Nanobody replacements against a Bradyrhizobium cupin type-2 domain-containing protein

Target sequence: MKWCLGVLIAGVLISAASAQDSPFRKELKRADLSGTNMEVITSINEIKPGDSSALHVHHGEESFYVVSGGTIELPDGKQVPFPTGTTGINRRDVPHGAFKVVGDKPIVYLSTHIVDKGVPLYDTPK

Starting nanobody, numbered sequentially along the chain: QVQLQESGGGLVQPGGSLRLSCAASGFTGGYAVMGWFRQAPGKEREFVAASDLNDGRTNYADSVKGRFTISTDNAKNTVYLQMNSLNSGDTAVYYCAANVLWLNTTEPPEDYHYWGQGTQVTVSS

This is the structural model for those sequences.
């Protein structure tokens, strides 16, 4: 009898664990954006050589700063620098973030997301 | 694969105008910032103009502000460079370039991931 209950519970948990997070992102701070139904999330991201960031969207804006740069491989296999000090903004619902880290050191970047509450932070492009 | 193809170069008299086109294909990984660069003989490649294909924001080198206009036709994945009031200093090979990872104004050529083959613009003396 006890083993039948364990199987049902495991089935439910699988459906909730989706792609809402990156394995490379550590959340540092989170707060509501005053006067809105949005939230502000600051994170540090570390992607080691051999690991890949998948193509994704966010339901809001993402600002980032590269704390420790390196070399990346684009989806077509081209290797390009991703230098320390690189900054950018990924717009709401614009696909981004598809690259592999190559070379001998991790890429580390600070990110701040200003996104809709109650939806996954990471979503797949349409 | 991302491919960029320039067209519209040629010979023009001083004070004249040309319109360059850059047709872009193969964008499967995200949006792009599209830039125009130029290289005269014996000089380094220099920034001319850039446009964000998503929201249409633009940036220009000081040497071309007021004379050149970058614009887009998103239906054709094409960017244009309208060049007016041309002078001999504008003689160069003009290159189209794309940044496909992040959205920011960027002038260094090393920030651009893909490049066209170039089109010659010659302003006759």
């Amino acid at each position: 009898m006890k083993w039948c209950l364990g199987v049902l519970i495991a089935g439910v948990l699988i459906s909730a664990a989706s792609a809402q997070d990156s394995p490379f992102r550590k959340e540092l701070k989170r707060a509501d954006l005053s006067g809105t139904n949005m939230e502000v999330i600051t994170s540090i991201n570390e992607i080691k050589p051999g690991d890949s960031s998948a193509l994704h969207v966010h339901h809001g804006e993402e600002s980032f700063y590269v704390v420790s740069g390196g070399t990346i491989e684009l989806p077509d296999g081209k290797q390009v620098p991703f230098p320390t000090g690189t900054t950018g903004i990924n717009r709401r619902d614009v696909p981004h973030g598809a690259f592999k880290v190559v070379g001998d050191k991790p890429i580390v970047y600070l990110s701040t997301h200003i996104v809709d509450k109650g939806v996954p932070l990471y979503d797949t492009p349409k | 694969q991302v491919q960029l193809q320039e067209s519209g170069g040629g010979l023009v008299q001083p004070g004249g105008s040309l319109r360059l086109s850059c047709a872009a294909s193969g964008f499967t990984g995200g949006y792009a910032v599209m830039g125009w660069f130029r290289q005269a003989p014996g000089k380094e490649r220099e920034f001319v103009a850039a446009s964000d294909l998503n929201d249409g924001r633009t940036n220009y080198a000081d040497s071309v502000k007021g004379r050149f206009t970058i614009s887009t036709d998103n239906a054709k994945n094409t960017v244009y460079l309208q060049m007016n009031s041309l002078n001999s200093g504008d003689t160069a090979v003009y290159y189209c370039a794309a940044n496909v990872l992040w959205l920011n104004t960027t002038e260094p050529p090393e920030d651009y991931h893909y490049w066209g083959q170039g089109t010659q613009v010659t302003v006759s003396s």

All structures and binding effects here are computed predictions, not experimental measurements.

1. Problem: Do Leu101→Lys, Leu103→Ser and Asn104→Gln, together in CDR3, leave predicted binding intact? Solution: No, they impair it. In the starting nanobody, Leu101 rests against target Ile72, Leu103 lies against target Arg91 and pairs backbones with Ile89, and Asn104 hydrogen-bonds to the target's Thr87 backbone. The mutant cannot be placed reliably, and no single replacement can be blamed.

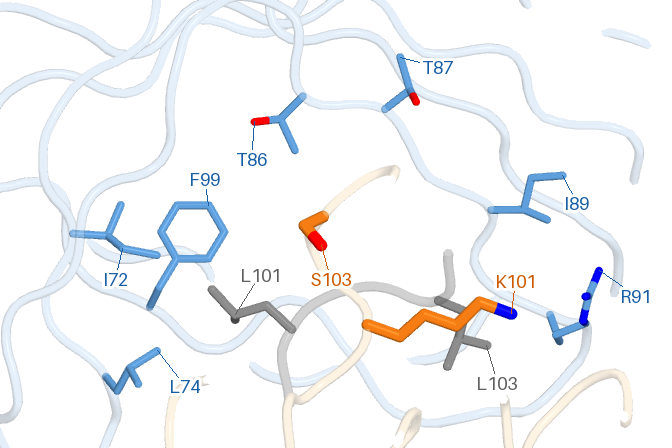
Leu101→Lys and Leu103→Ser overlaid on the earlier pose near target Ile72, Ile89 and Arg91, with old side chains gray, new ones orange and target residues blue. Throughout, dashed lines are the polar contacts of just the one model drawn; the text goes by what most predictions agree on, which may be fewer bonds.

2. Problem: Is predicted binding enhanced by Leu101→Pro? Solution: No, it is diminished, and the binding position becomes uncertain. Proline probably cannot reach target Ile72 as leucine does, and it also constrains the CDR3 backbone.

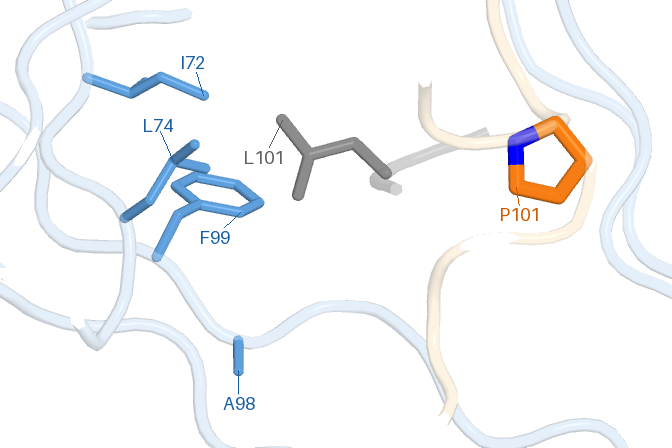
Leu101→Pro overlaid on the earlier pose near target Ile72 and Leu74.

3. Problem: Does Tyr114→Lys in CDR3 sacrifice predicted binding strength? Solution: Yes, a great deal. The tyrosine lies against target Leu74 and Asp76 and hydrogen-bonds to Asp76. Lysine could in principle pair with that acid, but no dependable pose emerges, suggesting that charge cannot substitute for the ring.

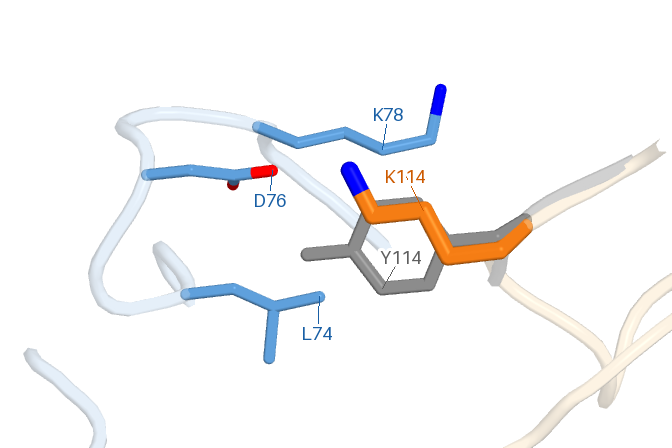
Tyr114→Lys overlaid on the earlier pose near target Leu74, Asp76 and Lys78.

4. Problem: Does Tyr114→Ala leave modelled binding intact? Solution: No, it impairs it severely, leaving the pose unresolved. A methyl group can presumably neither cover target Leu74 nor replace the hydrogen bond to Asp76.

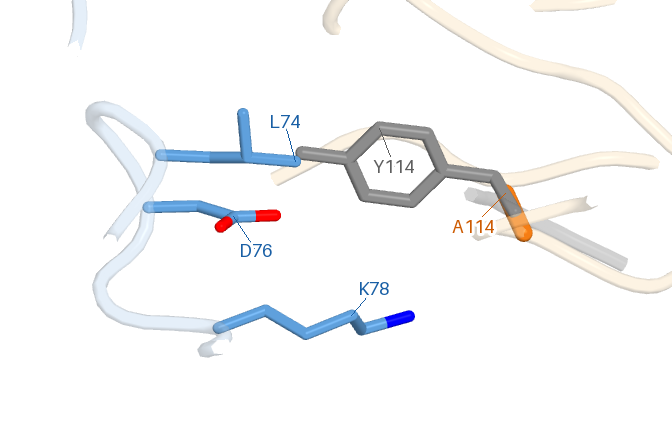
Tyr114→Ala beside target Leu74, Asp76 and Lys78.

5. Problem: Is binding expected to be enhanced by Tyr114→Met? Solution: No, it is diminished, though less than with lysine or alanine. Methionine might retain some nonpolar contact with target Leu74 while missing the Asp76 bond, but the pose is too uncertain to tell.

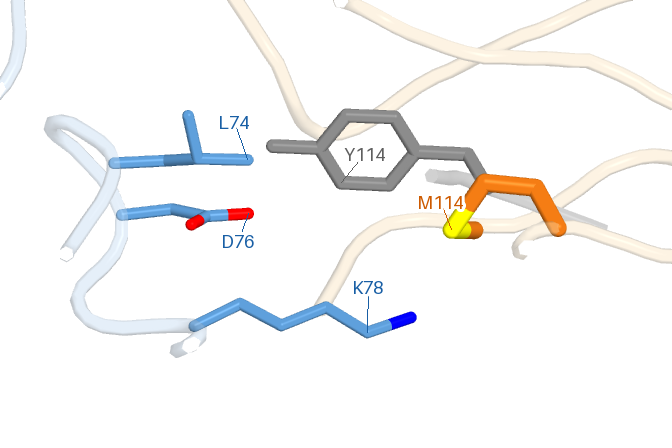
Tyr114→Met beside target Leu74, Asp76 and Lys78.

6. Problem: Does Leu103→Ala sacrifice computed binding strength? Solution: No, strength improves, and this mutant becomes the current lead. Alanine makes no lasting target contact, giving up leucine's packing against target Arg91 and its backbone bond to Ile89. Those losses do not explain the gain; perhaps a smaller residue lets CDR3 settle better.

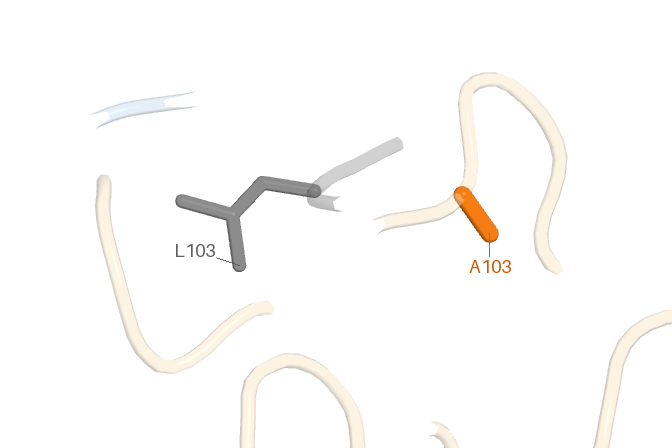
Leu103→Ala, with the old binder overlaid on the new pose and no target residue near enough to draw.

7. Problem: Do Gly29→Met, Tyr31→Phe and Ala32→Arg in CDR1 leave the current lead's predicted binding intact? Solution: No, they impair it. Gly29 grazes target Leu55 and Pro95, and methionine only brushes Leu55, Pro75 and Ala98. Position 31 has no stable contact either way. Arg32 gains a hydrogen bond to target Asn90, but binder Asn104 loses its bond to the target's Thr87 backbone, possibly offsetting that gain.

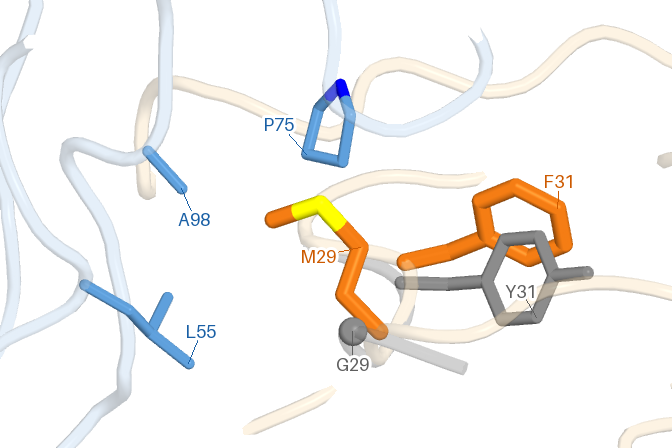
Gly29→Met and Tyr31→Phe near target Leu55, Pro75 and Ala98, with the old binder overlaid on the new pose.

8. Problem: Is modelled binding enhanced by Asn104→Ile? Solution: No, it is diminished. In the current lead, Asn104 hydrogen-bonds to the backbone of target Gly85 and Thr87 and rests against Thr86. Isoleucine keeps none of these contacts, probably because this strand calls for a polar side chain.

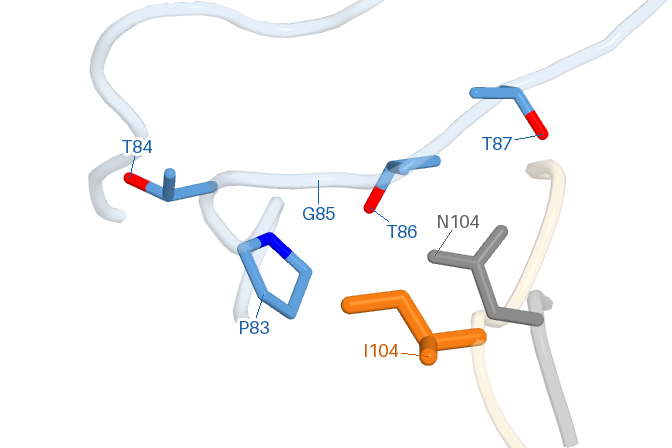
Asn104→Ile beside target Gly85, Thr86 and Thr87.

9. Problem: Does His113→Trp in CDR3 sacrifice predicted binding strength? Solution: Yes, heavily. Histidine sits against target Val80, while tryptophan also reaches Leu74 and Lys78. The wider contact does not explain the loss, though the bulky ring might crowd binder Tyr114, which uses those same two residues.

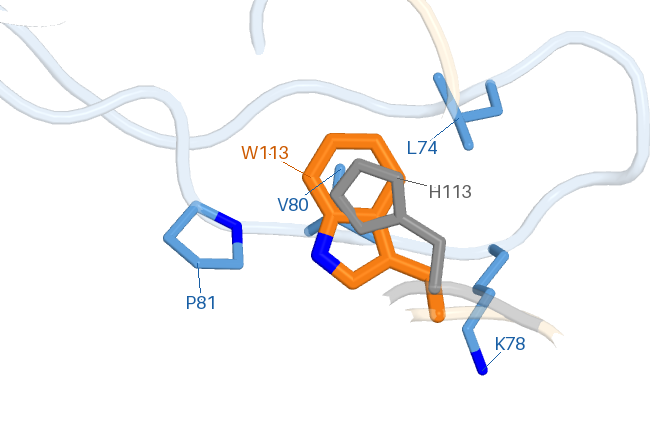
His113→Trp beside target Leu74, Lys78 and Val80.

10. Problem: Does Asp55→Ser in CDR2 leave computed binding intact? Solution: Yes, essentially untouched, so the current lead stays. Asp55 forms a salt bridge with target Arg91 in the starting design but only skims it in the current lead, as does serine, so the charge seems dispensable here. Binder Asn104 meanwhile trades its bond to the target's Thr87 backbone for contact with Ile89.

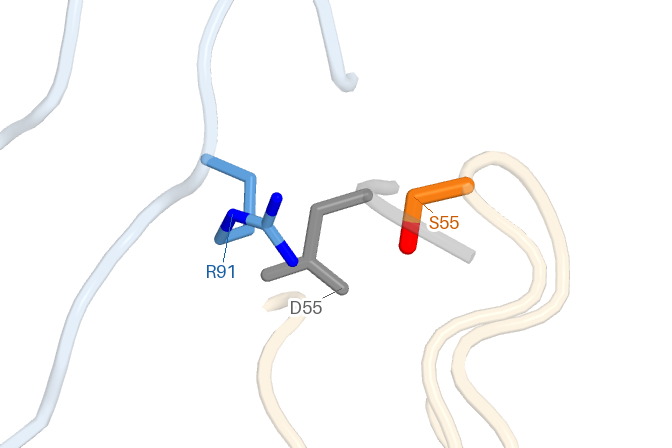
Asp55→Ser near target Arg91, with the old binder overlaid on the new pose.

11. Problem: Is predicted binding enhanced by Tyr114→Trp? Solution: No, it is greatly diminished. Tyrosine in the current lead nestles against target Leu74, Asp76 and Lys78 while hydrogen-bonding to Asp76. Tryptophan yields no reliable placement, suggesting that an aromatic ring needs tyrosine's size or hydroxyl to work here.

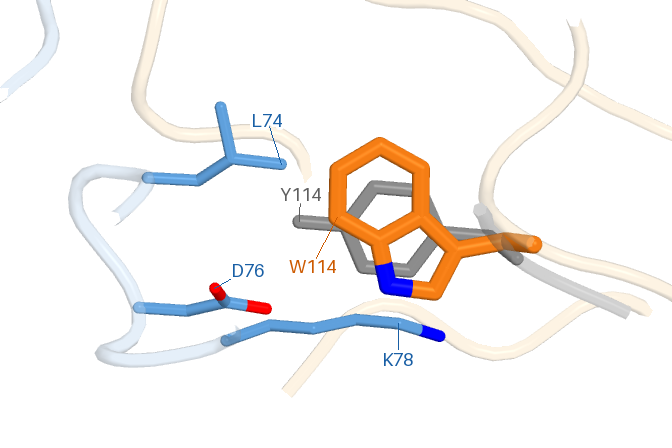
Tyr114→Trp beside target Leu74, Asp76 and Lys78.

12. Problem: Do Asn54→Ala, Asn104→Asp and Tyr114→Lys together sacrifice modelled binding strength? Solution: Yes, a large amount. With the pose now uncertain, binder Asn54's backbone bond to target Arg91 is in doubt, as are the contacts of Asn104 and Tyr114. Tyr114→Lys alone is very damaging in mutant 3, so it may suffice to explain this result.

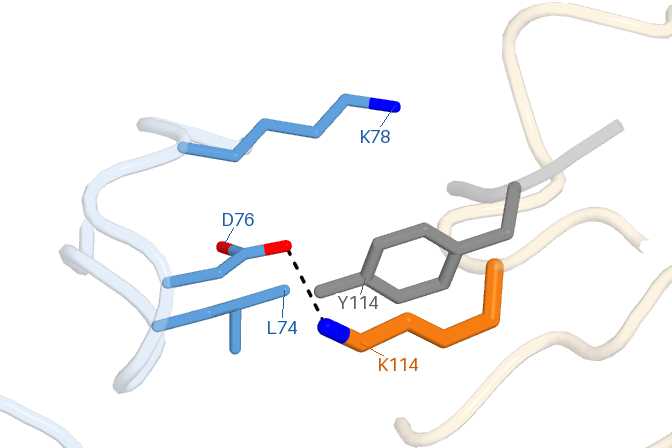
Tyr114→Lys, one of this mutant's replacements, beside target Leu74, Asp76 and Lys78.

13. Problem: Does Gly30→Leu in CDR1 leave predicted binding intact? Solution: Yes, it is about the same, and the replacement is not kept. Glycine grazes target Pro95, whereas leucine finds no lasting partner. The nanobody shifts, gaining a backbone hydrogen bond from its Val2 to target Asp76, and contacts from its Arg57 and Leu101 to target Arg91 and Phe99 respectively. Binder Asn104 loses its bond to the target's Thr87 backbone, so the changes may cancel.

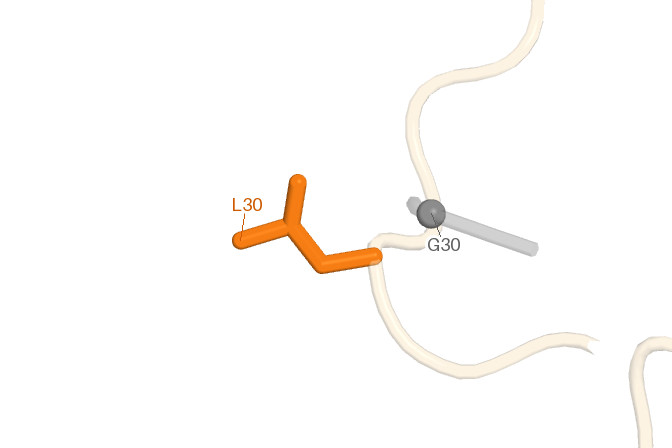
Gly30→Leu, with the old binder overlaid on the new pose and no target residue near enough to draw.

14. Problem: Is computed binding enhanced by combining Gly29→Tyr, His113→Asn and Tyr114→Phe? Solution: No, it is sharply diminished, with no trustworthy pose. Gly29 has only faint contacts to lose, but His113 rests on target Val80, and phenylalanine lacks the hydroxyl suited to target Asp76. The hydroxyl's loss is a plausible cause that this triple mutant cannot isolate.

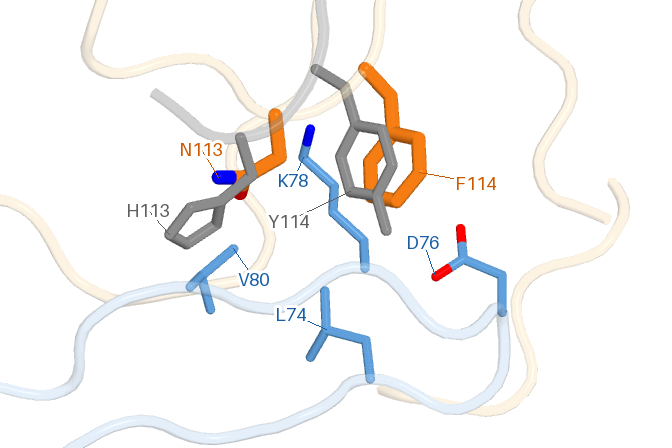
Tyr114→Phe and His113→Asn beside target Leu74, Asp76, Lys78 and Val80.

15. Problem: Does Tyr114→Glu sacrifice predicted binding strength? Solution: Yes, severely, and the nanobody finds no clear position. Glutamate removes the ring that covers target Leu74 and may also repel Asp76. Since lysine fares badly too, charge alone is unlikely to be the explanation.

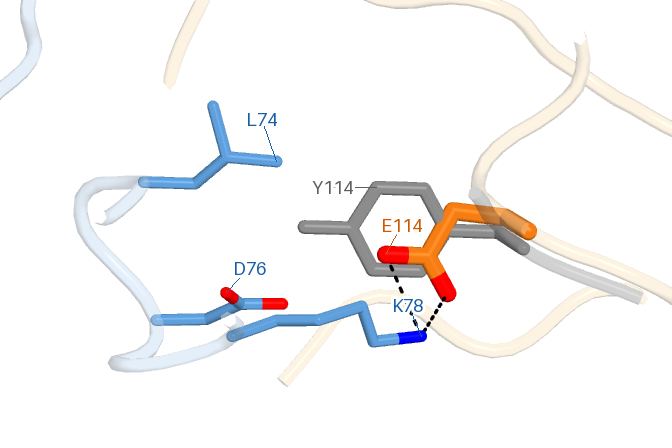
Tyr114→Glu beside target Leu74, Asp76 and Lys78.

16. Problem: Do Gly29→Met, Ala32→Arg and Trp102→Gly leave modelled binding intact? Solution: Yes, and they improve it, so all three join Leu103→Ala in the current lead. The pose shifts: Met29 settles against target His96, Gly97 and Ala98, and Arg32 hydrogen-bonds to target Asn90. In CDR3, Trp102's packing against target Phe64, Gly88 and Ile89 gives way to glycine's light contact with Thr86 and Thr87. Removing that ring may let CDR1 engage. Mutant 7 shares both CDR1 replacements and is predicted to weaken binding, but it also carries Tyr31→Phe, so glycine's role is not isolated.

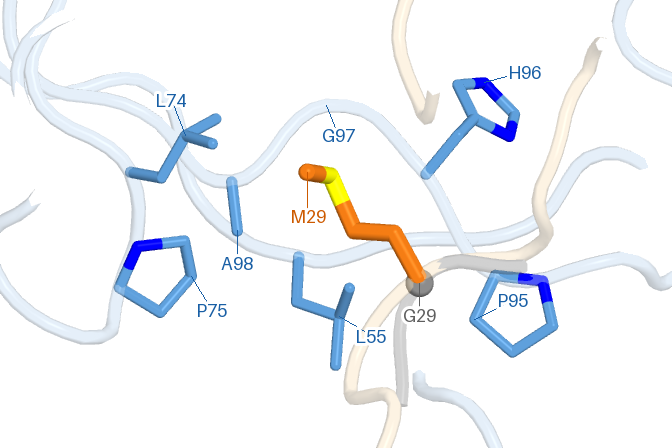
Gly29→Met beside target Leu55, His96, Gly97 and Ala98.

17. Problem: Is predicted binding enhanced by Asn54→Asp in CDR2? Solution: Yes, and this mutant becomes the current lead. Aspartate keeps the backbone bond to target Arg91, adds contact with Gly88 and Ile89, and hydrogen-bonds to the Ile89 backbone. Binder Arg32 now bonds to that backbone too. A carboxylate accepts hydrogen bonds well and might also help position the arginine.

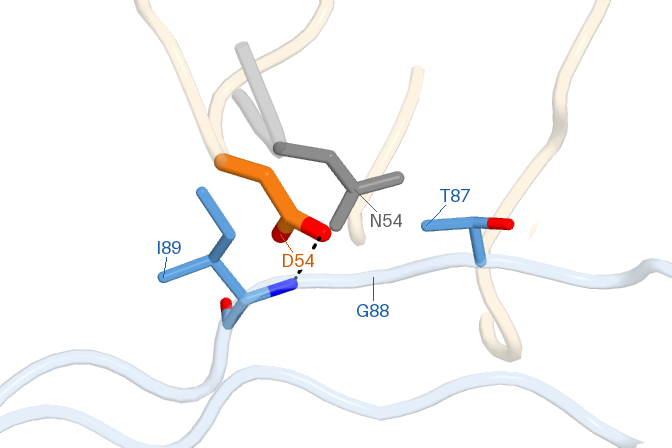
Asn54→Asp beside target Thr87, Gly88 and Ile89.

18. Problem: Does His113→Val sacrifice computed binding strength? Solution: Yes, to a large degree. Valine retains the contact with target Val80 and adds Lys78, so the contacts do not account for the drop. With both larger and smaller nonpolar residues faring badly, histidine's particular shape or polarity may matter.

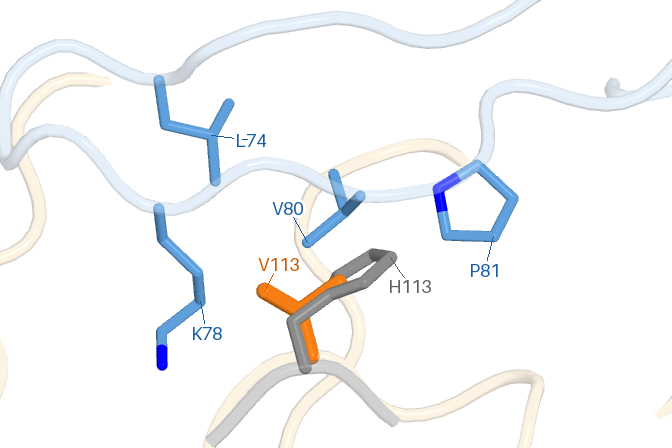
His113→Val beside target Leu74, Lys78 and Val80.

The best design overall is mutant 17, carrying Gly29→Met, Ala32→Arg, Asn54→Asp, Trp102→Gly and Leu103→Ala. It is predicted to bind far better than the starting nanobody, with a confidently modelled interface.

Final sequence: QVQLQESGGGLVQPGGSLRLSCAASGFTMGYRVMGWFRQAPGKEREFVAASDLDDGRTNYADSVKGRFTISTDNAKNTVYLQMNSLNSGDTAVYYCAANVLGANTTEPPEDYHYWGQGTQVTVSS

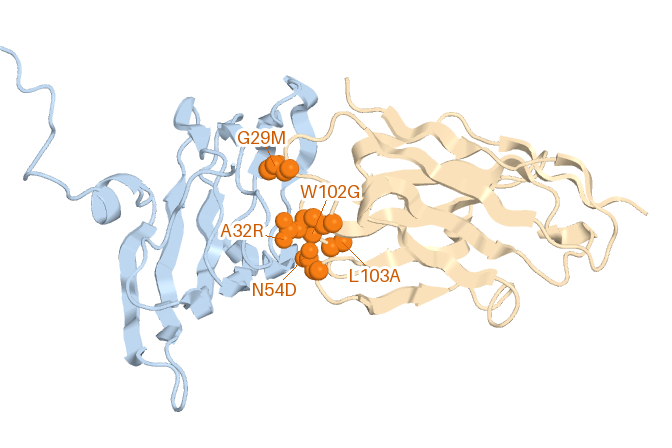
The whole final complex, with the target pale blue, the binder pale orange and side chains that differ from the start as orange spheres.

Against this target, the predictions favor tyrosine at binder position 114, covering target Leu74, Asp76 and Lys78 and hydrogen-bonding to Asp76, with histidine at 113 against target Val80. They also favor nonpolar packing by binder Leu101 on target Ile72 and Phe82, and by binder Met29 on target Leu55 and His96 through Ala98. Along the target stretch from Gly85 to Arg91, they favor hydrogen-bonding side chains, largely addressing the backbone: asparagine at binder position 104, aspartate at 54 and arginine at 32. Small residues suit binder positions 102 and 103, although Gly102, Met29 and Arg32 are supported only as a set.

The predictions argue against replacing binder Tyr114 or His113, putting proline at 101 or making 104 nonpolar, and against assuming that a side chain is better simply because it touches more of the target.